# Nanobody design against a Microbacteriaceae head-to-tail adaptor

The target was a head-to-tail adaptor from Microbacteriaceae, possibly one domain of the full protein. The site comprised several strands with neighbouring loops and helical residues. All structures and outcomes here were computed, so each change in binding is a prediction rather than a measurement.

Target sequence: MAELDSFAKPEDMESRTEGLIPTTRPFLDEALAAASLAIRNHCGWHIAPVVEQVQYAGGRDTVFLPSRRITELVFVVNDGTVLDAGALDFDEDTGQVFGPRWSARRRGLVITYRHGLDTIPADVVDLTLQVAARALGSPLGVTREQSLASSITWTATAAGVAGGTVLLAHEKDSLAAYTLGWTS

Starting nanobody: QVQLAESGGGLVQAGGSLRLSCAASGRTDSIDLMGWFRQAPGKERDFVAGILTDDGSTYYADSVKGRFTITRDNYKNTLYLQMDSLKPEDTAVYYCKGVSAYNPGSTVFAVWGQGTLVTVSS

Modelled complex:
């Protein structure tokens, strides 16, 4: 049983802000969840932890799973034939799965696979906290980290925050290592 | 958020039959694939049979084709495995499993039941 957790916990925010955003701050859980979702949506996959998922594929000569870290192929059915998943090769970083001639039918290939990073990278945790704090109207480190070249507007987006979280351009750039490419 | 509970295991003589059940509870509408796996002592957990929840397509390991039948009762959210012509090599703990496709909005999971023991005596 696993549902995706946020990349950071309320305790992480309280510690980083030295209590300015305490674990009891209203909507903190929602802000962390919204920040985590924004990061996952931008990157195109869940990133962490290791989870098992099913993917439908077929209709193309090559198969790419939506992942930058495949750890295991669990169950593979190609055109109704169950393959030995342990005998199939894959590229863990691009998500490509190598095998026989794949089904010509869309959804003719069903793959269950395990993928994700074992631990949440520290830069992803830090970004999650930064984005969540901004969504709560309490930007972290603004006075020390402001850039004259930046036109970032610090808005009080307060309660009801979950659907409005937006990554900034430099934040998106910092996620390049985790972002699915068209070769994946 | 989803829980699976197996039942129906037991001792049966070779050539006999058993029916396993897997009751799903919680938010079962998120499951895209359900299936049965088994693990004999000292061996890896092996695929037995699976069913897609959207169109009901079924899949079987070669070792059980023609002898086992997987079905799902959509009304009761219950998965069944009818096991006929049982052999001693079918002896194992049988696990029910549910898996979801990736959805960027929320739920990503695979869930296992706790297992039910099937012993086939010769």
């Amino acid at each position: 049983m696993a549902e995706l957790d946020s990349f950071a916990k309320p305790e992480d925010m309280e510690s980083r802000t030295e209590g300015l955003i305490p674990t009891t701050r209203p909507f903190l859980d929602e802000a962390l969840a919204a920040a985590s979702l924004a990061i996952r949506n931008h990157c195109g996959w869940h990133i962490a932890p290791v989870v098992e998922q099913v993917q439908y594929a077929g209709g193309r000569d090559t198969v790419f799973l939506p992942s930058r870290r495949i750890t295991e192929l669990v169950f593979v059915v190609n055109d109704g034939t169950v393959l030995d998943a342990g005998a199939l090769d894959f590229d863990e970083d691009t998500g490509q799965v190598f095998g026989p001639r794949w089904s010509a039918r869309r959804r003719g290939l069903v793959i269950t696979y395990r993928h994700g990073l074992d631990t949440i990278p520290a830069d992803v945790v830090d970004l999650t906290l930064q984005v969540a704090a901004r969504a709560l109207g309490s930007p972290l480190g603004v006075t020390r980290e402001q850039s004259l070249a930046s036109s970032i507007t610090w808005t009080a987006t307060a309660a009801g925050v979950a659907g409005g979280t937006v990554l900034l351009a430099h934040e998106k750039d910092s996620l390049a290592a985790y972002t699915l490419g068209w070769t994946s | 958020q989803v829980q699976l509970a197996e039942s129906g295991g037991g001792l049966v003589q070779a050539g006999g039959s058993l029916r396993l059940s897997c009751a799903a509870s919680g938010r079962t509408d998120s499951i895209d694939l359900m299936g049965w796996f088994r693990q004999a002592p000292g061996k890896e957990r092996d695929f037995v049979a699976g069913i897609l929840t959207d169109d009901g397509s079924t899949y079987y390991a070669d070792s059980v084709k023609g002898r086992f039948t997987i079905t799902r009762d959509n009304y009761k959210n219950t998965l069944y495995l009818q096991m006929d012509s049982l052999k001693p090599e079918d002896t194992a703990v049988y696990y029910c499993k549910g898996v979801s496709a990736y959805n960027p909005g929320s739920t990503v999971f695979a869930v296992w039941g706790q297992g039910t023991l099937v012993t086939v005596s010769s």

Numbering runs sequentially along each chain, without an antibody scheme. Mutations always refer to the binder, and each mutant was built from and compared with the current lead, initially the starting design.

Mutant 1. D32I and L52F replaced Asp32 (CDR1), which grazed target Val54 and Tyr56, and Leu52 (CDR2), which rested on target Tyr56 and Val110. The binder ended up with far worse predicted binding. No reliable pose emerged, and neither mutation could be blamed individually.

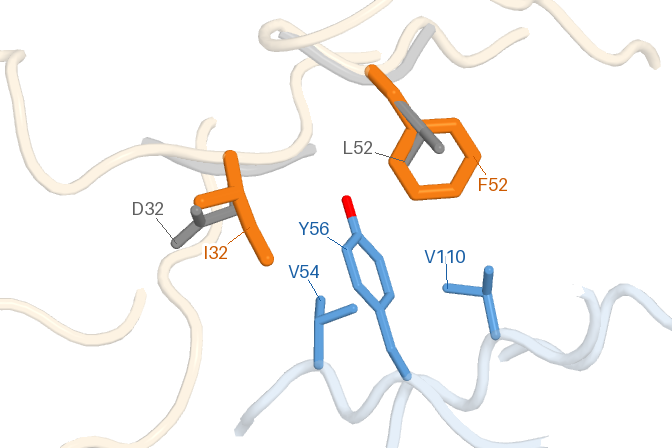
L52F and D32I near target Val54, Tyr56 and Val110, with old side chains gray, new ones orange and target residues blue. Dashes in these pictures mark polar contacts in a single prediction; the text counts only contacts that most of the models share.

Mutant 2. Y59W and S100D altered Tyr59 (CDR2), which lay against target Val77 and Gly80, and Ser100 (CDR3), whose backbone hydrogen-bonded to that of target Val54. The predicted effect was highly unfavorable. Placement became uncertain; tryptophan may have been too bulky, though it was not tested alone.

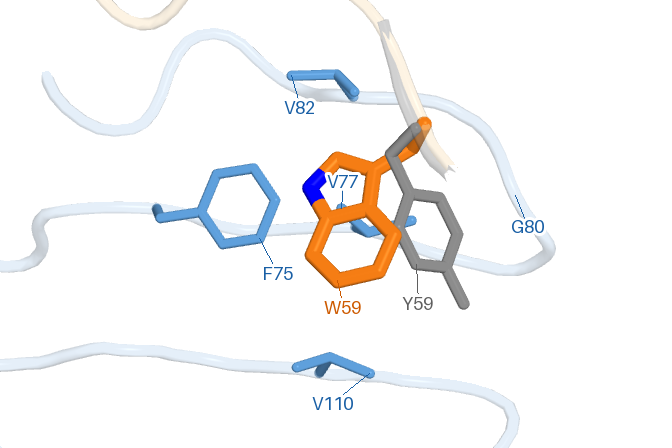
Y59W, overlaid on the earlier pose, with target Phe75, Val77, Gly80 and Val82.

Mutant 3. V99Y and V108Y enlarged two CDR3 valines: Val99 sat against target Gln53, Val54 and Thr112, while Val108 brushed target Ala2. Predicted binding weakened relative to the current lead. There was no dependable pose, and crowding at position 99 was only one possible cause.

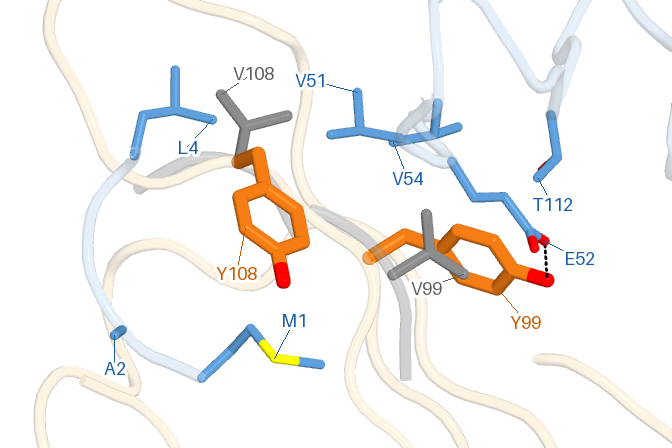
V99Y and V108Y with target Ala2, Glu52, Val54 and Thr112.

Mutant 4. L33I and V99A changed Leu33 (CDR1), which touched target Phe75, and Val99, the partner of target Gln53, Val54 and Thr112. The pair was predicted to strongly disfavor complex formation. The pose was unresolved, but alanine's smaller surface or isoleucine's different branching could have loosened the fit.

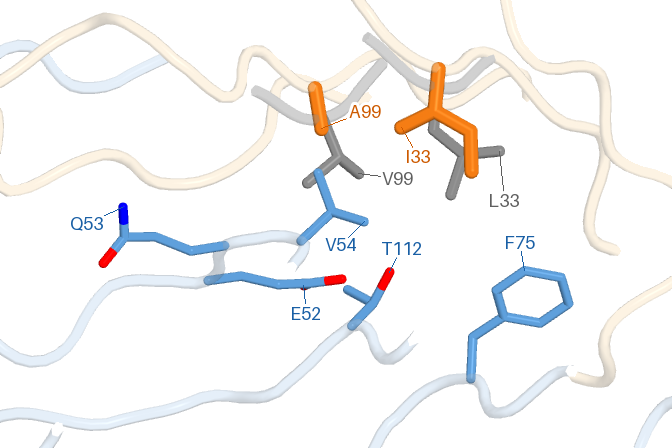
V99A and L33I, overlaid on the earlier pose, with target Gln53, Val54, Phe75 and Thr112.

Mutant 5. Y59Q put glutamine in place of the CDR2 ring lying on target Val77 and Gly80. Versus the current lead, it was predicted to bind worse. It could not be placed reliably, perhaps because a flexible amide covered this nonpolar patch poorly.

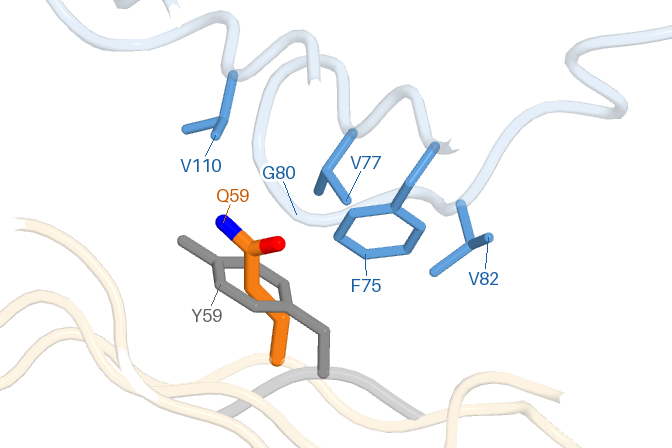
Y59Q with target Phe75, Val77, Gly80 and Val82.

Mutant 6. D32R reversed the charge of the CDR1 residue skimming target Val54 and Tyr56. The binder ended up with better predicted binding and became the current lead. Arg32 itself made only the same light contacts, but binder Asp54 gained packing and a hydrogen bond with target Tyr56, and binder Asp55 formed a salt bridge with target Arg107. The benefit may therefore have come indirectly, through CDR2.

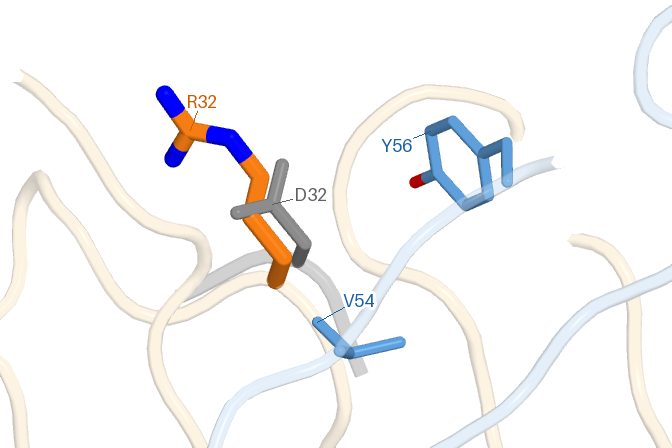
D32R with target Val54 and Tyr56.

Mutant 7. Y59R and Y102I removed Tyr59 from target Val77 and Gly80, and Tyr102 (CDR3) from target Arg40, Trp45, His46 and Gln53. The computed effect on binding was very unfavorable. With no trustworthy pose, the two aromatic losses could not be separated.

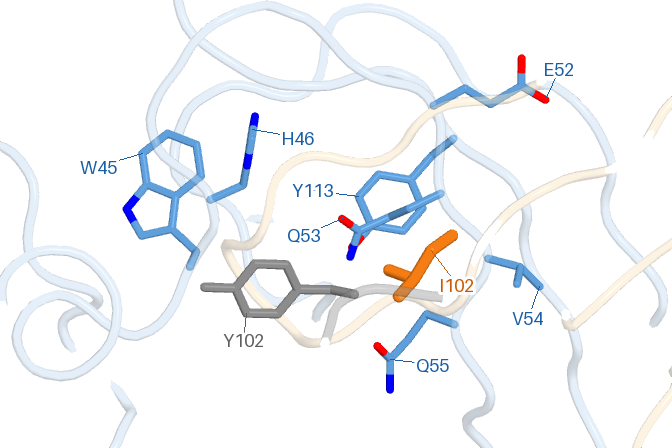
Y102I, overlaid on the earlier pose, with target Trp45, His46, Gln53 and Tyr113.

Mutant 8. R32E made the CDR1 position at the edge of target Val54 and Tyr56 acidic again. Predicted binding was greatly weakened, and no clear pose remained. Negative charge might sit poorly near the binder's CDR2 aspartates, although the starting design had tolerated aspartate here.

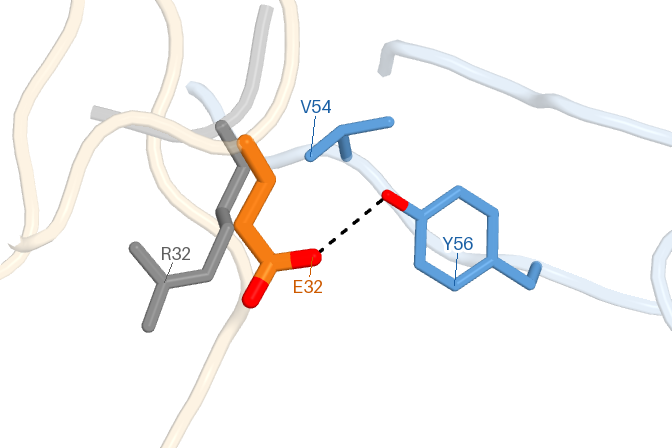
R32E with target Val54 and Tyr56.

Mutant 9. R32K and S100T were conservative swaps at Arg32, beside target Val54 and Tyr56, and Ser100, backbone-paired with target Val54. Together they likely disfavored complex formation, by a wide predicted margin. The pose was uncertain, leaving open whether lysine failed to mimic arginine or threonine disturbed the pairing.

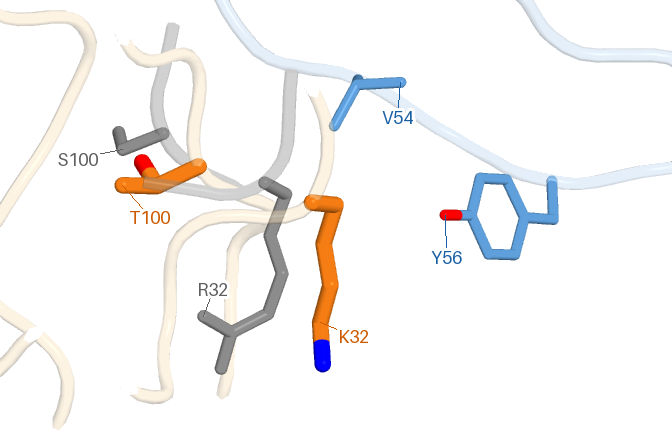
S100T and R32K with target Val54 and Tyr56.

Mutant 10. P104F replaced a CDR3 proline that leaned on target Leu37. Versus the current lead, it was expected to bind far worse. No credible pose was found; the large aromatic side chain may not have fitted beside the target helix.

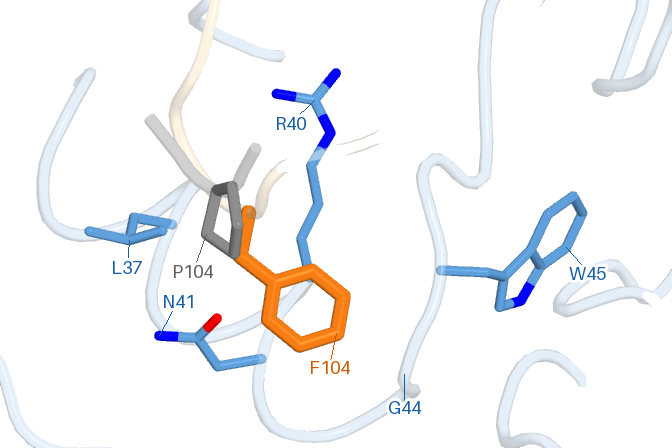
P104F with target Leu37, Arg40, Asn41 and Trp45.

Mutant 11. S106Y and F109D changed CDR3 residues that only brushed the target, Ser106 at Asp5 and Phe109 at Glu52. The binder ended up with better predicted binding, and both mutations were carried forward. Tyr106 merely grazed target Glu3, whereas Asp109 contacted target Val51, hydrogen-bonded to the Glu52 backbone and formed a salt bridge with Arg114. Binder Asp55 lost its bridge to target Arg107. The new polar bonds offered a plausible explanation, but neither mutation was isolated.

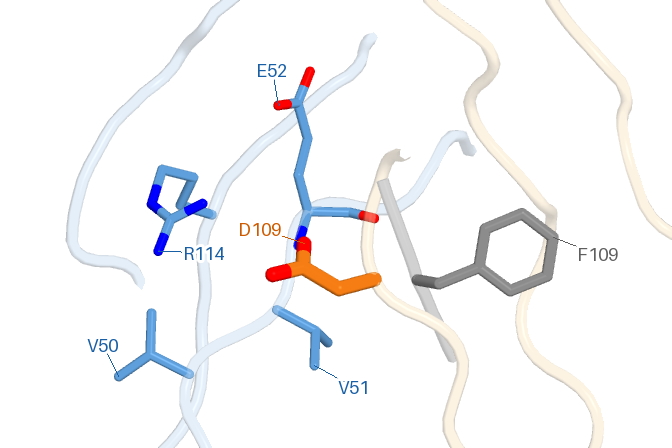
F109D with target Val51, Glu52 and Arg114.

Mutant 12. D54L and S100D altered Asp54 (CDR2), which hydrogen-bonded to target Tyr56 and formed a salt bridge with Arg107, and Ser100, paired with target Val54. The predicted effect was unfavorable. Asp100 kept the backbone bond, while Leu54 retained only nonpolar contact with target Tyr56. That tyrosine also gained a backbone hydrogen bond from binder Arg32 and lost contact with Leu52. Losing the carboxylate's bonds probably hurt, though Asp100 may have contributed.

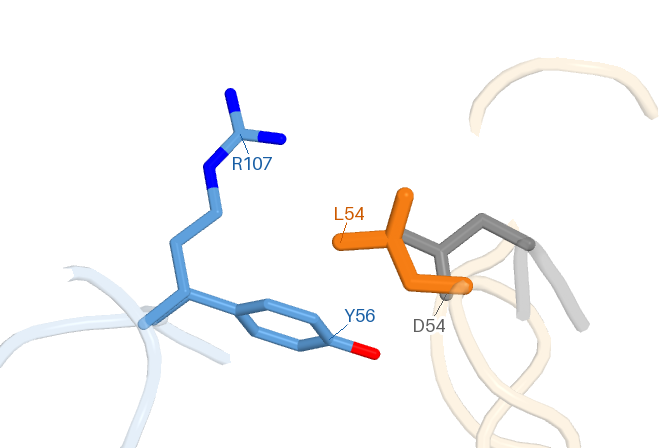
D54L with target Tyr56 and Arg107.

Mutant 13. Y59R, now alone, replaced a tyrosine that by this stage covered target Phe75, Val77, Gly80 and Val82. Predicted binding fell far below the current lead's. The pose was unreliable, consistent with a charged side chain being ill suited to a hydrophobic patch.

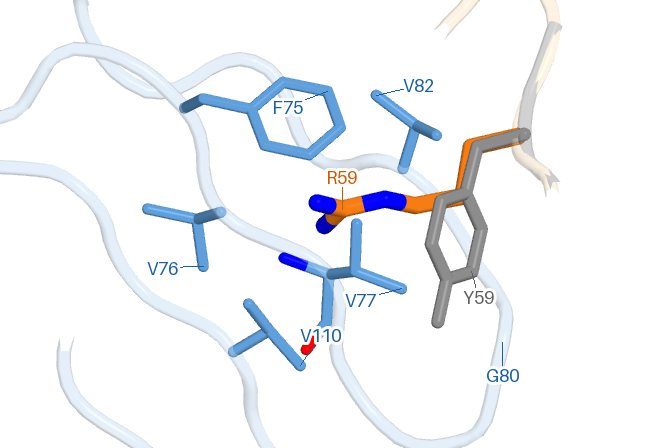
Y59R, overlaid on the earlier pose, with target Phe75, Val77, Gly80 and Val82.

Mutant 14. Y59H substituted another ring for the tyrosine on that same target patch. It was predicted to heavily disfavor complex formation and gave no firm pose. Being smaller and more polar, histidine presumably could not reproduce tyrosine's fit.

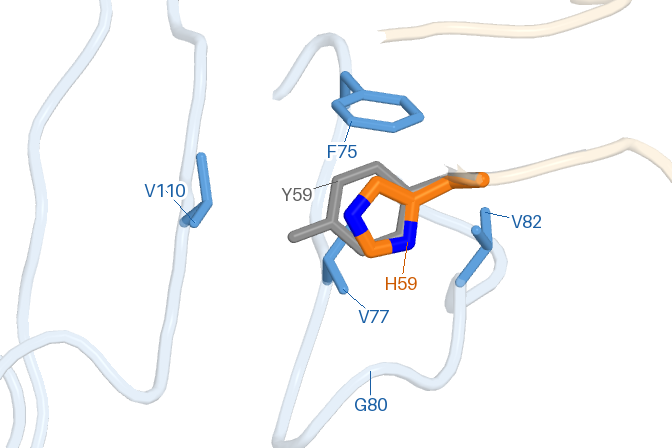
Y59H with target Phe75, Val77, Gly80 and Val82.

Mutant 15. T107P replaced a CDR3 threonine resting on target His46. Versus the current lead, it was predicted to bind better, and it took over as lead. Pro107 kept that contact and also reached target Arg40 and Val51. Its ring likely filled the space more fully and may have stiffened the loop.

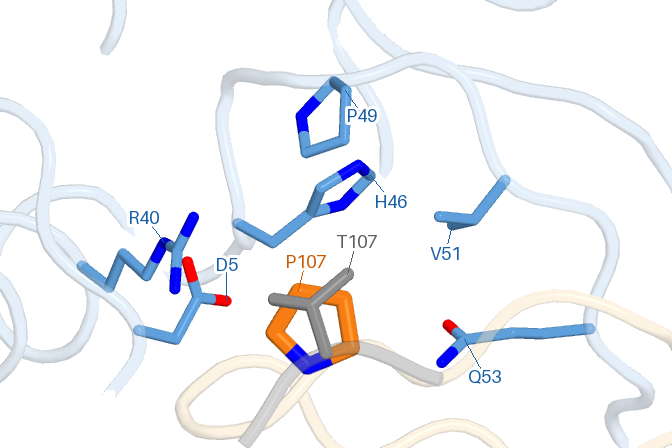
T107P with target Arg40, His46 and Val51.

Mutant 16. L52M and Y102N changed Leu52, on target Tyr56 and Val110, and Tyr102, which then touched target Trp45, Gln53, Pro66 and His115 and hydrogen-bonded to His46 and the Val54 backbone. Predicted binding ended up better, so both were kept. Met52 held leucine's contacts. Asn102 retained only those with target Gln53 and Val54, but added hydrogen bonds to Gln55 and Tyr113. Binder Leu33 reached target Val54 and Pro104 reached Gly44, while Arg32 left Tyr56. The compact amide may have suited these polar partners, though credit belonged to the pair.

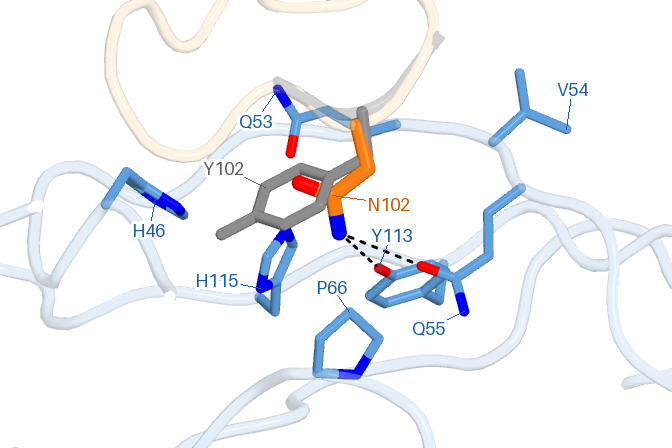
Y102N with target His46, Gln53, Gln55 and Tyr113.

Mutant 17. P104I replaced the CDR3 proline, now against target Gly44 and Trp45. The predicted effect was about neutral, and the lead kept proline. Ile104 preserved those contacts and added target Arg40, which also hydrogen-bonded to the backbone of binder Gly105. Lost loop rigidity may have offset these gains.

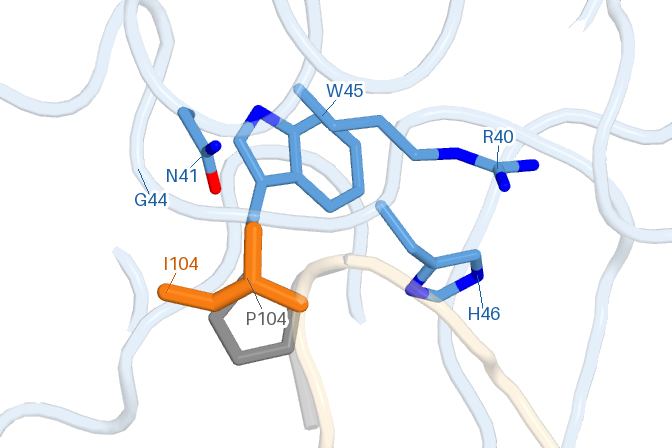
P104I with target Arg40, Gly44 and Trp45.

Mutant 18. M52F replaced the CDR2 methionine touching target Tyr56 and Val110. Predicted binding weakened relative to the current lead. Phe52 kept target Val110 but traded Tyr56 for Phe75 and Val77. Binder Tyr59 gained target Val82, while Leu33 lost target Val54 and Asn102 lost its bond to Tyr113. The rigid ring probably nudged the interface out of alignment.

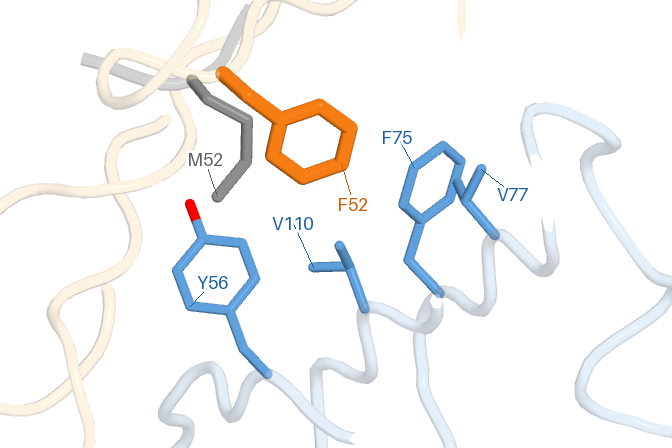
M52F with target Tyr56, Phe75, Val77 and Val110.

The overall best was mutant 16, carrying D32R, L52M, Y102N, S106Y, T107P and F109D. It had a confidently modelled interface and far better predicted binding than the start.

Final nanobody: QVQLAESGGGLVQAGGSLRLSCAASGRTDSIRLMGWFRQAPGKERDFVAGIMTDDGSTYYADSVKGRFTITRDNYKNTLYLQMDSLKPEDTAVYYCKGVSANNPGYPVDAVWGQGTLVTVSS

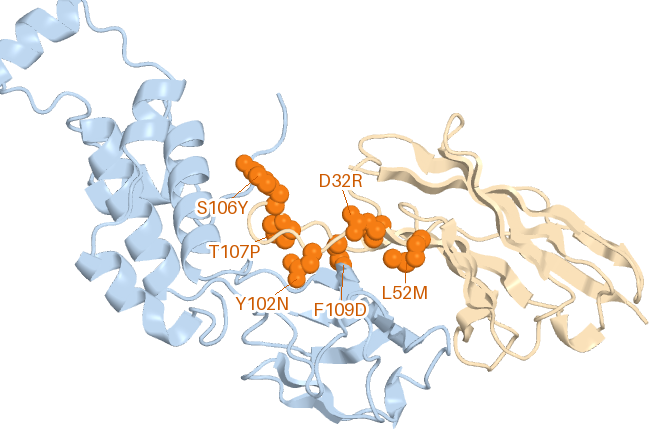
The final complex, with the target pale blue, the binder pale orange and side chains differing from the start as orange spheres.

The predictions favored a CDR3 running along the target strand from Val51 to Gln55, with backbone hydrogen bonds from binder Ser100 and Asn102 to Val54 and from Ala110 to Glu52. Binder Val99 supplied a compact hydrophobic contact, Lys97 a salt bridge to target Glu52, and Asn102 and Asp109 short side chains for polar bonding. Proline suited position 107, and either proline or isoleucine suited 104.

On the adjoining surface, the predictions favored binder Tyr59 and Leu33 over the hydrophobic patch around target Phe75, a flexible nonpolar residue at 52 against target Tyr56 and Val110, Asp54 facing target Arg107, and arginine at 32. They argued against glutamine, arginine or histidine at 59, glutamate at 32, and phenylalanine at 52 or 104. Changes at 33, 54, 99 and 100 also fared poorly, but were tested only in pairs.